Interviewer: The target is a type II toxin-antitoxin system VapC family toxin from a Candidatus Pacearchaeota archaeon.

Target sequence: MEKVVRKICLDTDVLINMARDDSRTKEAIEAFDADFYTTTVNVFELWQGHRNGEETMELLEPLIKVGFDEKSAFTAGDIQRNLFNKGDVLDFRDLFIGAVCIRHDLELLTFNLKHFGRLKRFGLKLVRT

Starting binder: MTKKEKILYFLNLAIGEQYDAAADYILAEYKGKDDEELKKVALEKIEESEELIEKLTKLAKAI

The predicted pose of the binder on its target:
């Protein structure tokens, strides 16, 4: 049994859901015994789509923000090369979020399981709901 | 690394840096902190990376 606190990265769709509609979703997420993260890709994406800057910042404030470092770029490049050789296409936002999570050993919580499921073979851990 | 692999590595790094700089700017502006140095550095990084991304994208498509 591991004693390590889980590291959970929240995707943009989860963050939007927490903000808009569902105190029960926010309470359920906060009940995890985990440190919560998001990536700089997610920060930009949430900002791009926001309608209320103050509310958006309140949502982001408690999260640990993770940037895209050189090792994330290597991880992204390896995934890109593998998918391209198989004729597969992944949006670069999904690629970069996945690469950052793999690089930093973060579990990703997302409603977009279809897209991110393809990254599990590269080491991406998805939160089971 | 092959030439294409090097171009893609630097392209991904440049795009990632642009996301990081944009996030830094957004967070600095909306926390009510008037950190003009942080915003200035972030904007410079965004401008530098945008030109590099355009050039690397053209090179990657040509190969």
């Amino acid at each position: 049994m591991e004693k390590v606190v889980r590291k959970i990265c929240l995707d943009t769709d989860v963050l939007i859901n927490m903000a808009r509609d569902d105190s029960r979703t926010k309470e359920a997420i906060e009940a995890f015994d985990a440190d919560f993260y998001t990536t700089t890709v997610n920060v930009f994406e949430l900002w791009q789509g926001h309608r209320n800057g103050e509310e958006t910042m309140e949502l982001l404030e408690p999260l640990i923000k993770v940037g895209f470092d050189e090792k994330s770029a290597f991880t992204a490049g390896d995934i890109q090369r593998n998918l391209f050789n198989k004729g597969d296409v992944l949006d670069f936002r999904d690629l970069f979020i996945g690469a950052v999570c793999i690089r930093h050993d973060l579990e990703l919580l997302t409603f977009n399981l279809k897209h991110f499921g393809r990254l599990k073979r590269f080491g991406l851990k998805l939160v089971r709901t | 690394m092959t030439k294409k692999e090097k171009i893609l590595y630097f392209l991904n790094l440049a795009i990632g840096e642009q996301y990081d700089a944009a996030a830094d700017y957004i967070l600095a502006e909306y926390k009510g902190k008037d950190d003009e140095e942080l915003k200035k550095v972030a904007l410079e990084k965004i401008e530098e990376s945008e030109e590099l991304i355009e050039k690397l994208t053209k090179l990657a498509k040509a190969i």

Designer: All structures and binding effects here are predicted from computer models, not measured.

Interviewer: The first trial edits the binder's Tyr9 to Asp, Ile15 to Glu and Ala23 to Met. On the target, Tyr9 touches Ala73 and Phe74, Ile15 touches Phe92 and Phe96, and Ala23 touches Thr40 and Val43. Does the hold change?

Designer: Yes, the predicted hold is far weaker, with no reliable placement. Two charges replace hydrophobic contacts, and methionine may crowd alanine's spot. The starting design stays the parent, our best so far.

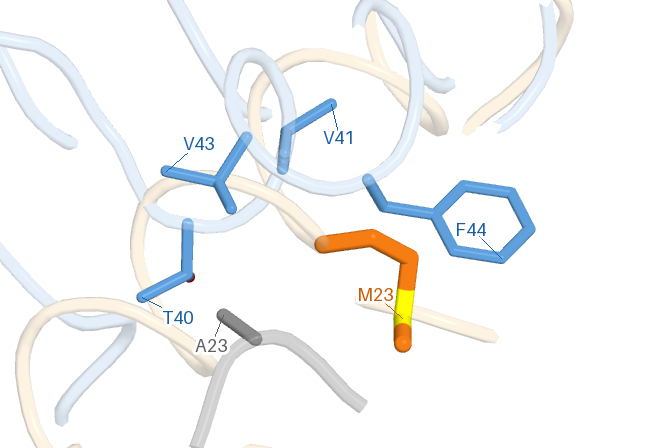
Ala23 to Met on the parent's pose near target Thr40 and Val43, with old side chains gray, new ones orange and target residues blue. Throughout, dashed lines are the polar contacts of just the one model drawn; some don't hold up in repeat predictions, and the text doesn't count them.

Interviewer: Next, Tyr19 to Glu and Asp20 to Glu. Tyr19 lies against the target's Val41, Phe44 and Phe96, while Asp20 hydrogen-bonds to Thr40 and the Phe68 backbone. Keep or drop?

Designer: Drop it; predicted binding suffers badly, and no convincing complex forms. Glutamate is a poor substitute for a ring among hydrophobic groups, and at 20 it may overshoot the hydrogen-bond partners.

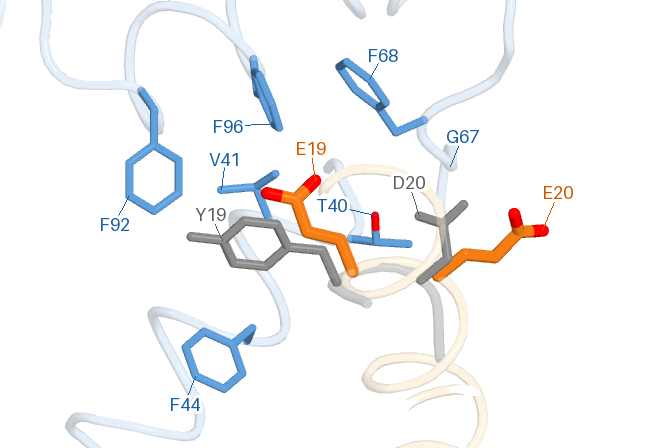
Tyr19 to Glu and Asp20 to Glu on the parent's pose, near target Thr40, Phe44 and Phe68.

Interviewer: What's your estimate for Asn12 to Tyr with Ala22 to Asp? Asn12 hydrogen-bonds to the target's Gln80 and touches Phe96; Ala22 grazes Phe44.

Designer: Binding strengthens, by this estimate, making this the parent. Tyr12 keeps both contacts and adds the target's Ala76, Gly77 and Leu95, while Asp22 rests against Phe44. The ring plausibly fills space above those small alanine and glycine residues, though either edit could contribute.

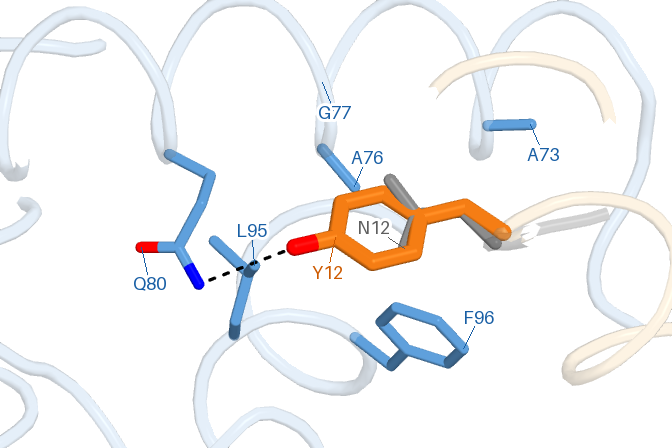
Asn12 to Tyr near target Ala76, Gly77, Gln80 and Phe96.

Interviewer: Can I order Asp20 to Asn, Ile26 to Gly and Leu59 to Glu without losing binding? Asp20 bonds to the target's Thr40 and Phe68, Ile26 touches Phe44 and Trp47, and Leu59 has no steady contact.

Designer: No, predicted binding drops, so the parent stays. Asn20 keeps the hydrogen bonds and Glu59 stays off the interface, but Gly26 only brushes Trp47, and the binder's Leu27 loses the target's Lys65. I suspect glycine, which removes packing and loosens helices.

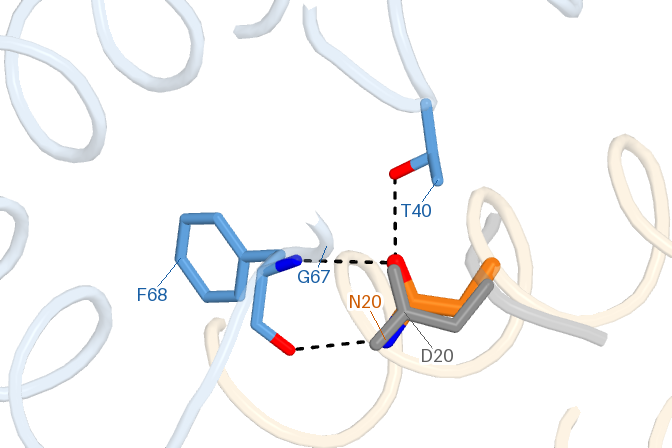
Asp20 to Asn near target Thr40, Gly67 and Phe68.

Interviewer: Ile15 sits on the target's Phe92 and Phe96, and Tyr30 on Trp47, Gly53 and Met57. Would skipping Ile15 to Met with Tyr30 to Ser mean missing a better binder?

Designer: Yes, it's predicted to bind better and becomes the parent. Met15 keeps both phenylalanines, Ser30 retains only Met57, and the binder's Leu8 now reaches the target's Arg81. Flexible methionine may fit the rings better, but the contacts don't clearly explain the gain.

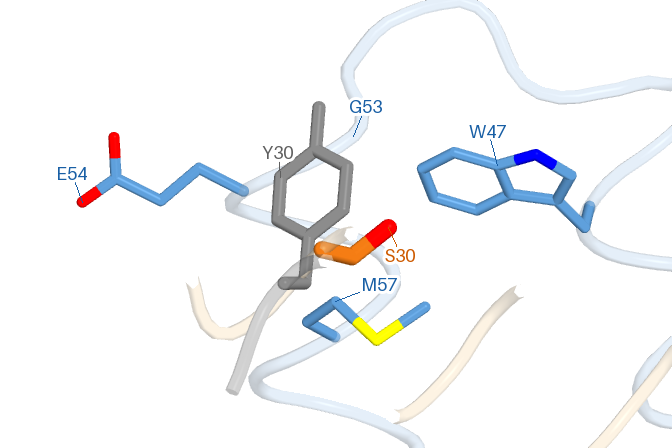
Tyr30 to Ser near target Trp47, Gly53 and Met57.

Interviewer: Does Asp20 to Glu with Leu27 to Tyr improve on the parent? Asp20 holds the target's Thr40 and Phe68; Leu27 touches Met57 and Lys65.

Designer: No, predicted binding declines sharply, with no dependable pose. Both variants with Glu20 fare badly, suggesting that length matters there, though the bulkier Tyr27 could also interfere.

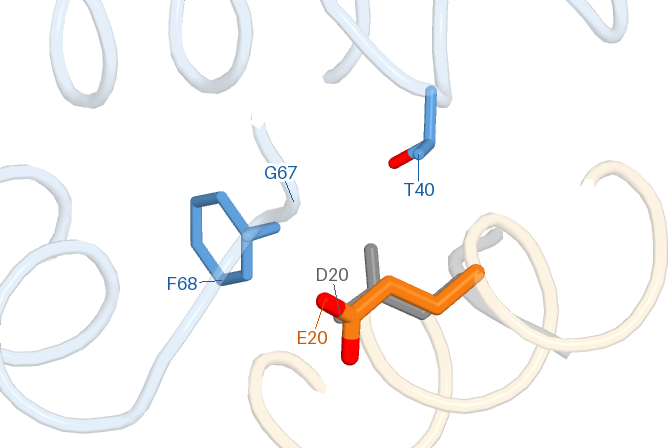
Asp20 to Glu near target Thr40, Gly67 and Phe68.

Interviewer: Met1 touches the target's Phe74, and Ile26 touches Phe44 and Trp47. With Met1 to Tyr and Ile26 to Thr, is the hold any different?

Designer: Yes, it's far weaker in the model, which can't settle on a placement. Threonine is smaller and more polar than isoleucine, so it may cover those rings poorly. Tyr1's share is unknown.

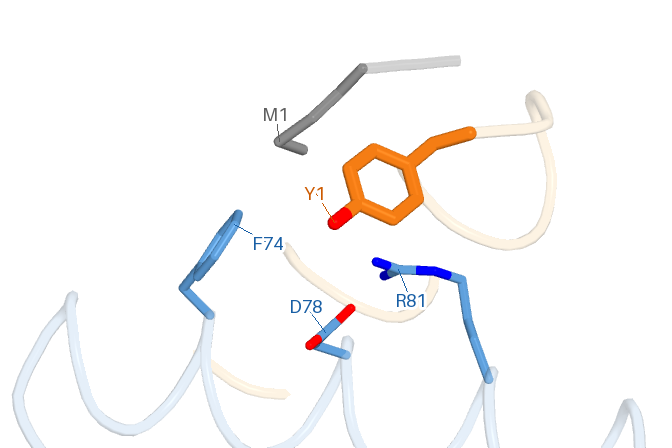
Met1 to Tyr on the parent's pose, near target Phe74, Asp78 and Arg81.

Interviewer: Would you keep Leu8 to Thr with Tyr9 to Arg? Leu8 touches the target's Gly77 and Arg81; Tyr9 touches Ala73 and Phe74.

Designer: Either way; predicted binding hardly shifts, so the parent stays. Thr8 has no steady contact, while Arg9 still lies against Phe74 and forms a salt bridge with the target's Asp78. That charge pair may offset the lost packing.

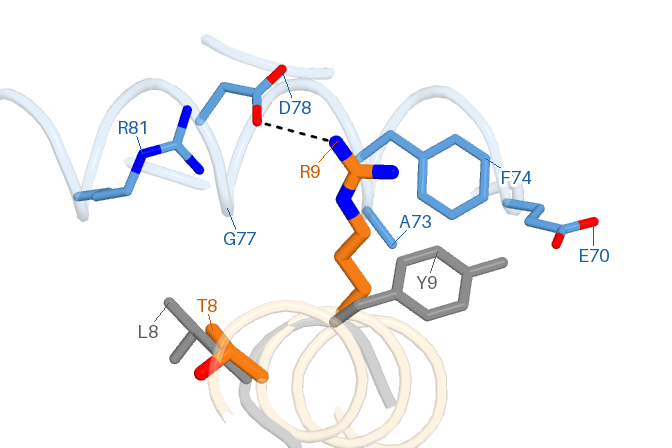
Tyr9 to Arg and Leu8 to Thr near target Phe74, Asp78 and Arg81.

Interviewer: Your estimate for Glu5 to Ser with Tyr12 to Asp? Glu5 forms a salt bridge with the target's Arg81, and Tyr12 spans Ala76, Gly77, Gln80, Leu95 and Phe96.

Designer: Binding weakens greatly, by this estimate, and the pose is uncertain. Serine cannot make the salt bridge, and aspartate brings charge to a largely nonpolar patch. Either could be responsible.

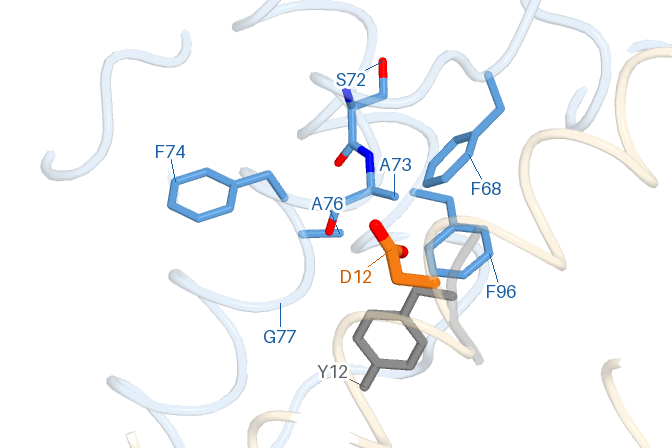
Tyr12 to Asp on the parent's pose, near target Ala76, Gly77 and Phe96.

Interviewer: Can I safely order Glu5 to Tyr with Gly16 to Pro? Glu5 pairs with the target's Arg81, and Gly16 just skims Phe68 and Phe96.

Designer: No, predicted binding falls steeply, without a credible pose. Proline probably disrupts the binder's main contact helix, and the salt bridge is forfeited too.

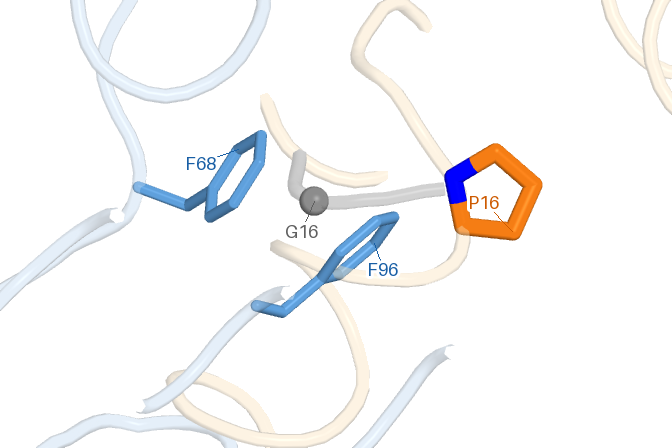
Gly16 to Pro on the parent's pose, near target Phe68 and Phe96.

Interviewer: Would I miss a better binder by skipping Leu8 to Gln with Met15 to Ser? Leu8 meets the target's Gly77 and Arg81; Met15 meets Phe92 and Phe96.

Designer: No, drop it; predicted binding is far worse, with no clear placement. Position 8 has already tolerated threonine, so I suspect Ser15, likely too small and polar for two phenylalanines.

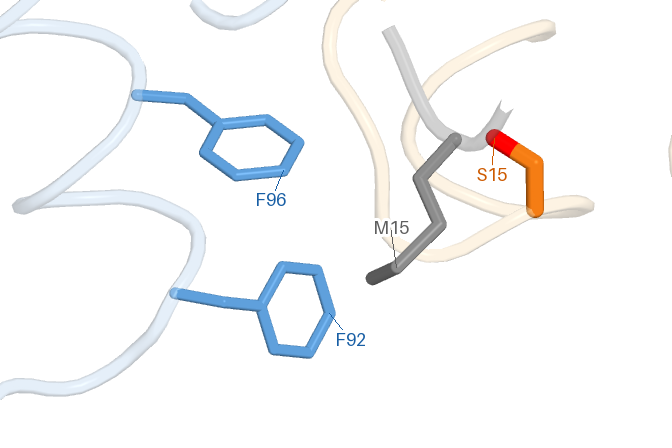
Met15 to Ser on the parent's pose, near target Phe92 and Phe96.

Interviewer: Do Gly16 to Phe, Asp20 to Thr and Leu27 to Trp beat the parent? On the target, Gly16 skims Phe68 and Phe96, Asp20 bonds to Thr40 and Phe68, and Leu27 touches Met57 and Lys65.

Designer: No, computed binding declines heavily, and no trustworthy complex emerges. The large rings may lack room, and branched threonine may miss aspartate's hydrogen bonds. I can't separate those effects.

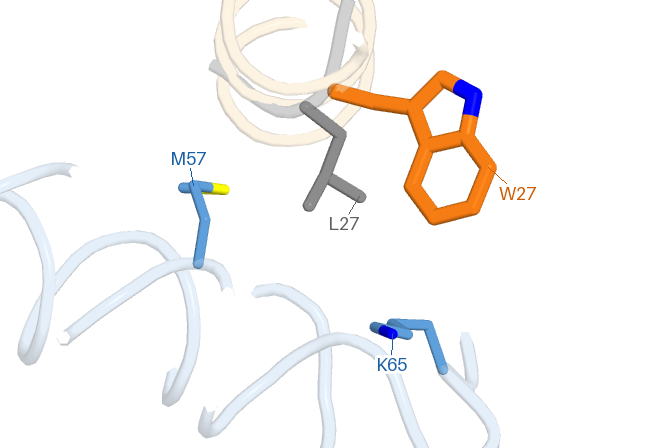
Leu27 to Trp on the parent's pose, near target Met57 and Lys65.

Interviewer: Do Leu8 to His, Tyr9 to Val and Tyr12 to Trp change the hold? On the target, Leu8 touches Gly77 and Arg81, Tyr9 touches Ala73 and Phe74, and Tyr12 stretches from Ala76 to Phe96, bonding to Gln80.

Designer: Yes, the modelled hold is far weaker and the pose unresolved. Tryptophan may be too wide for tyrosine's site, and valine too short to reach Phe74. His8's effect is unclear.

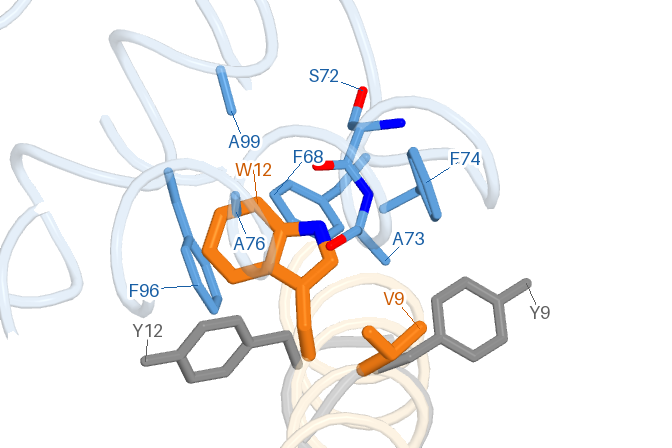
Tyr12 to Trp and Tyr9 to Val on the parent's pose, near target Ala73, Phe74 and Phe96.

Interviewer: Keep or drop Tyr12 to Asn with Ser30 to Tyr? Tyr12 covers the target's patch around Gln80 and Phe96; Ser30 touches Met57.

Designer: Drop it; predicted binding suffers greatly, with no reliable pose. Losing Tyr12's packing probably matters, but the starting design docks with both these residues, so contacts don't explain the size of the fall.

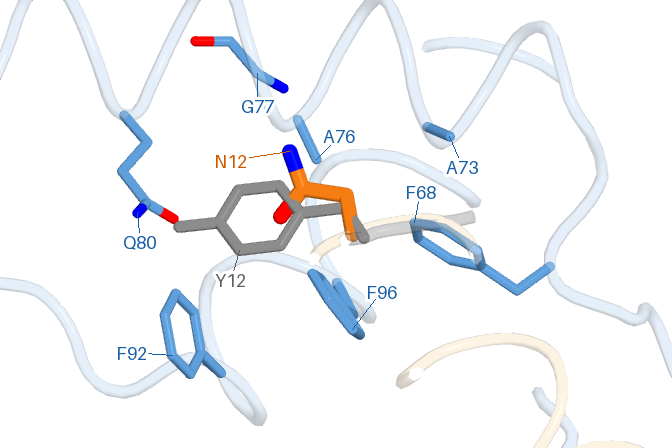
Tyr12 to Asn near target Ala76, Gln80 and Phe96.

Interviewer: And your estimate for Tyr12 to Glu with Ser30 to Pro, from those same contacts around the target's Gln80, Phe96 and Met57?

Designer: Binding weakens severely, by this estimate, and placement is again uncertain. Glutamate likely cannot replace the ring's broad nonpolar surface, and proline may restrict the binder's loop.

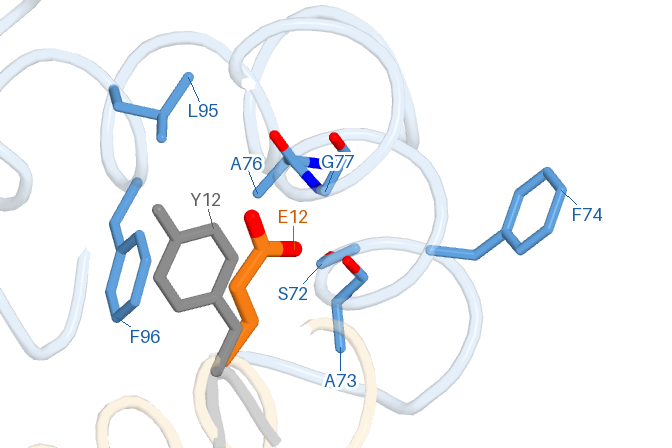
Tyr12 to Glu on the parent's pose, near target Ala76, Leu95 and Phe96.

Interviewer: Can I order Leu8 to Gln, Asp20 to Asn and Ile46 to Ala without losing binding? Leu8 touches the target's Gly77 and Arg81, Asp20 bonds to Thr40 and Phe68, and Ile46 has no steady contact.

Designer: Yes, predicted binding improves, making this the parent. Gln8 hydrogen-bonds to Arg81, Asn20 preserves aspartate's bonds, Ala46 stays off the interface, and the binder's Tyr9 gains the target's Glu70. The new hydrogen bond may help, though no edit is isolated. The result also supports suspecting Gly26 and Ser15 in the earlier losses.

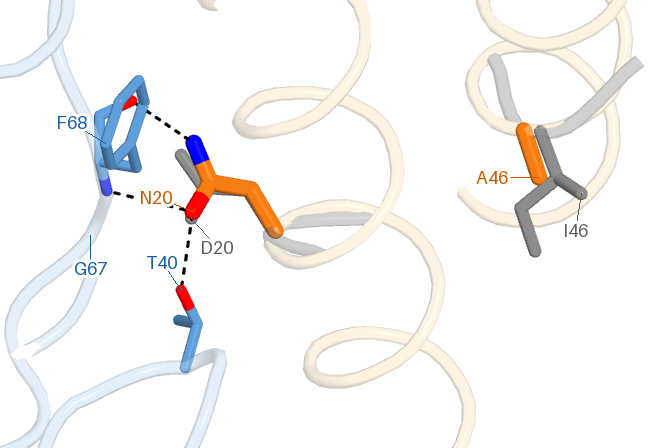
Asp20 to Asn and Ile46 to Ala, with target Thr40, Gly67 and Phe68.

Interviewer: Which design is best overall?

Designer: That one, predicted to bind far better than the start. It carries forward Gln8, Tyr12, Met15, Asn20, Asp22, Ser30 and Ala46.

Final binder: MTKKEKIQYFLYLAMGEQYNADADYILAESKGKDDEELKKVALEKAEESEELIEKLTKLAKAI

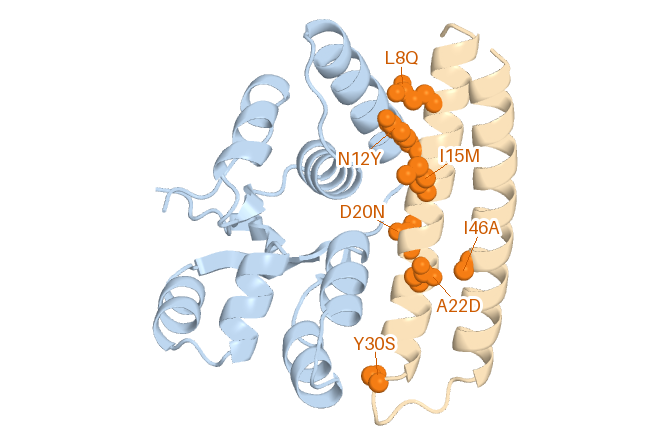
The final complex, with the target pale blue, the binder pale orange and side chains that differ from the start as orange spheres.

Interviewer: What does this target want from a binder?

Designer: The predictions favor an unbroken helix laying hydrophobic side chains across the target's aromatic surface: Tyr12 and Met15 at Phe92 and Phe96, Tyr19 at Val41 and Phe44, and Ile26 at Phe44 and Trp47. Binder position 20 suits aspartate or asparagine, bonding to the target's Thr40 and Phe68 backbone. Nearer the edge, Glu5 and Gln8 suit the target's Arg81, and position 9 accepts tyrosine or arginine against Phe74.

Because the edits come in groups, the cautions are inferences. The predictions disfavor acidic residues at binder positions 12, 15 and 19, small replacements at 15 and 26, glutamate at 20, proline within the helix, and added bulk at 16, 23 and 27.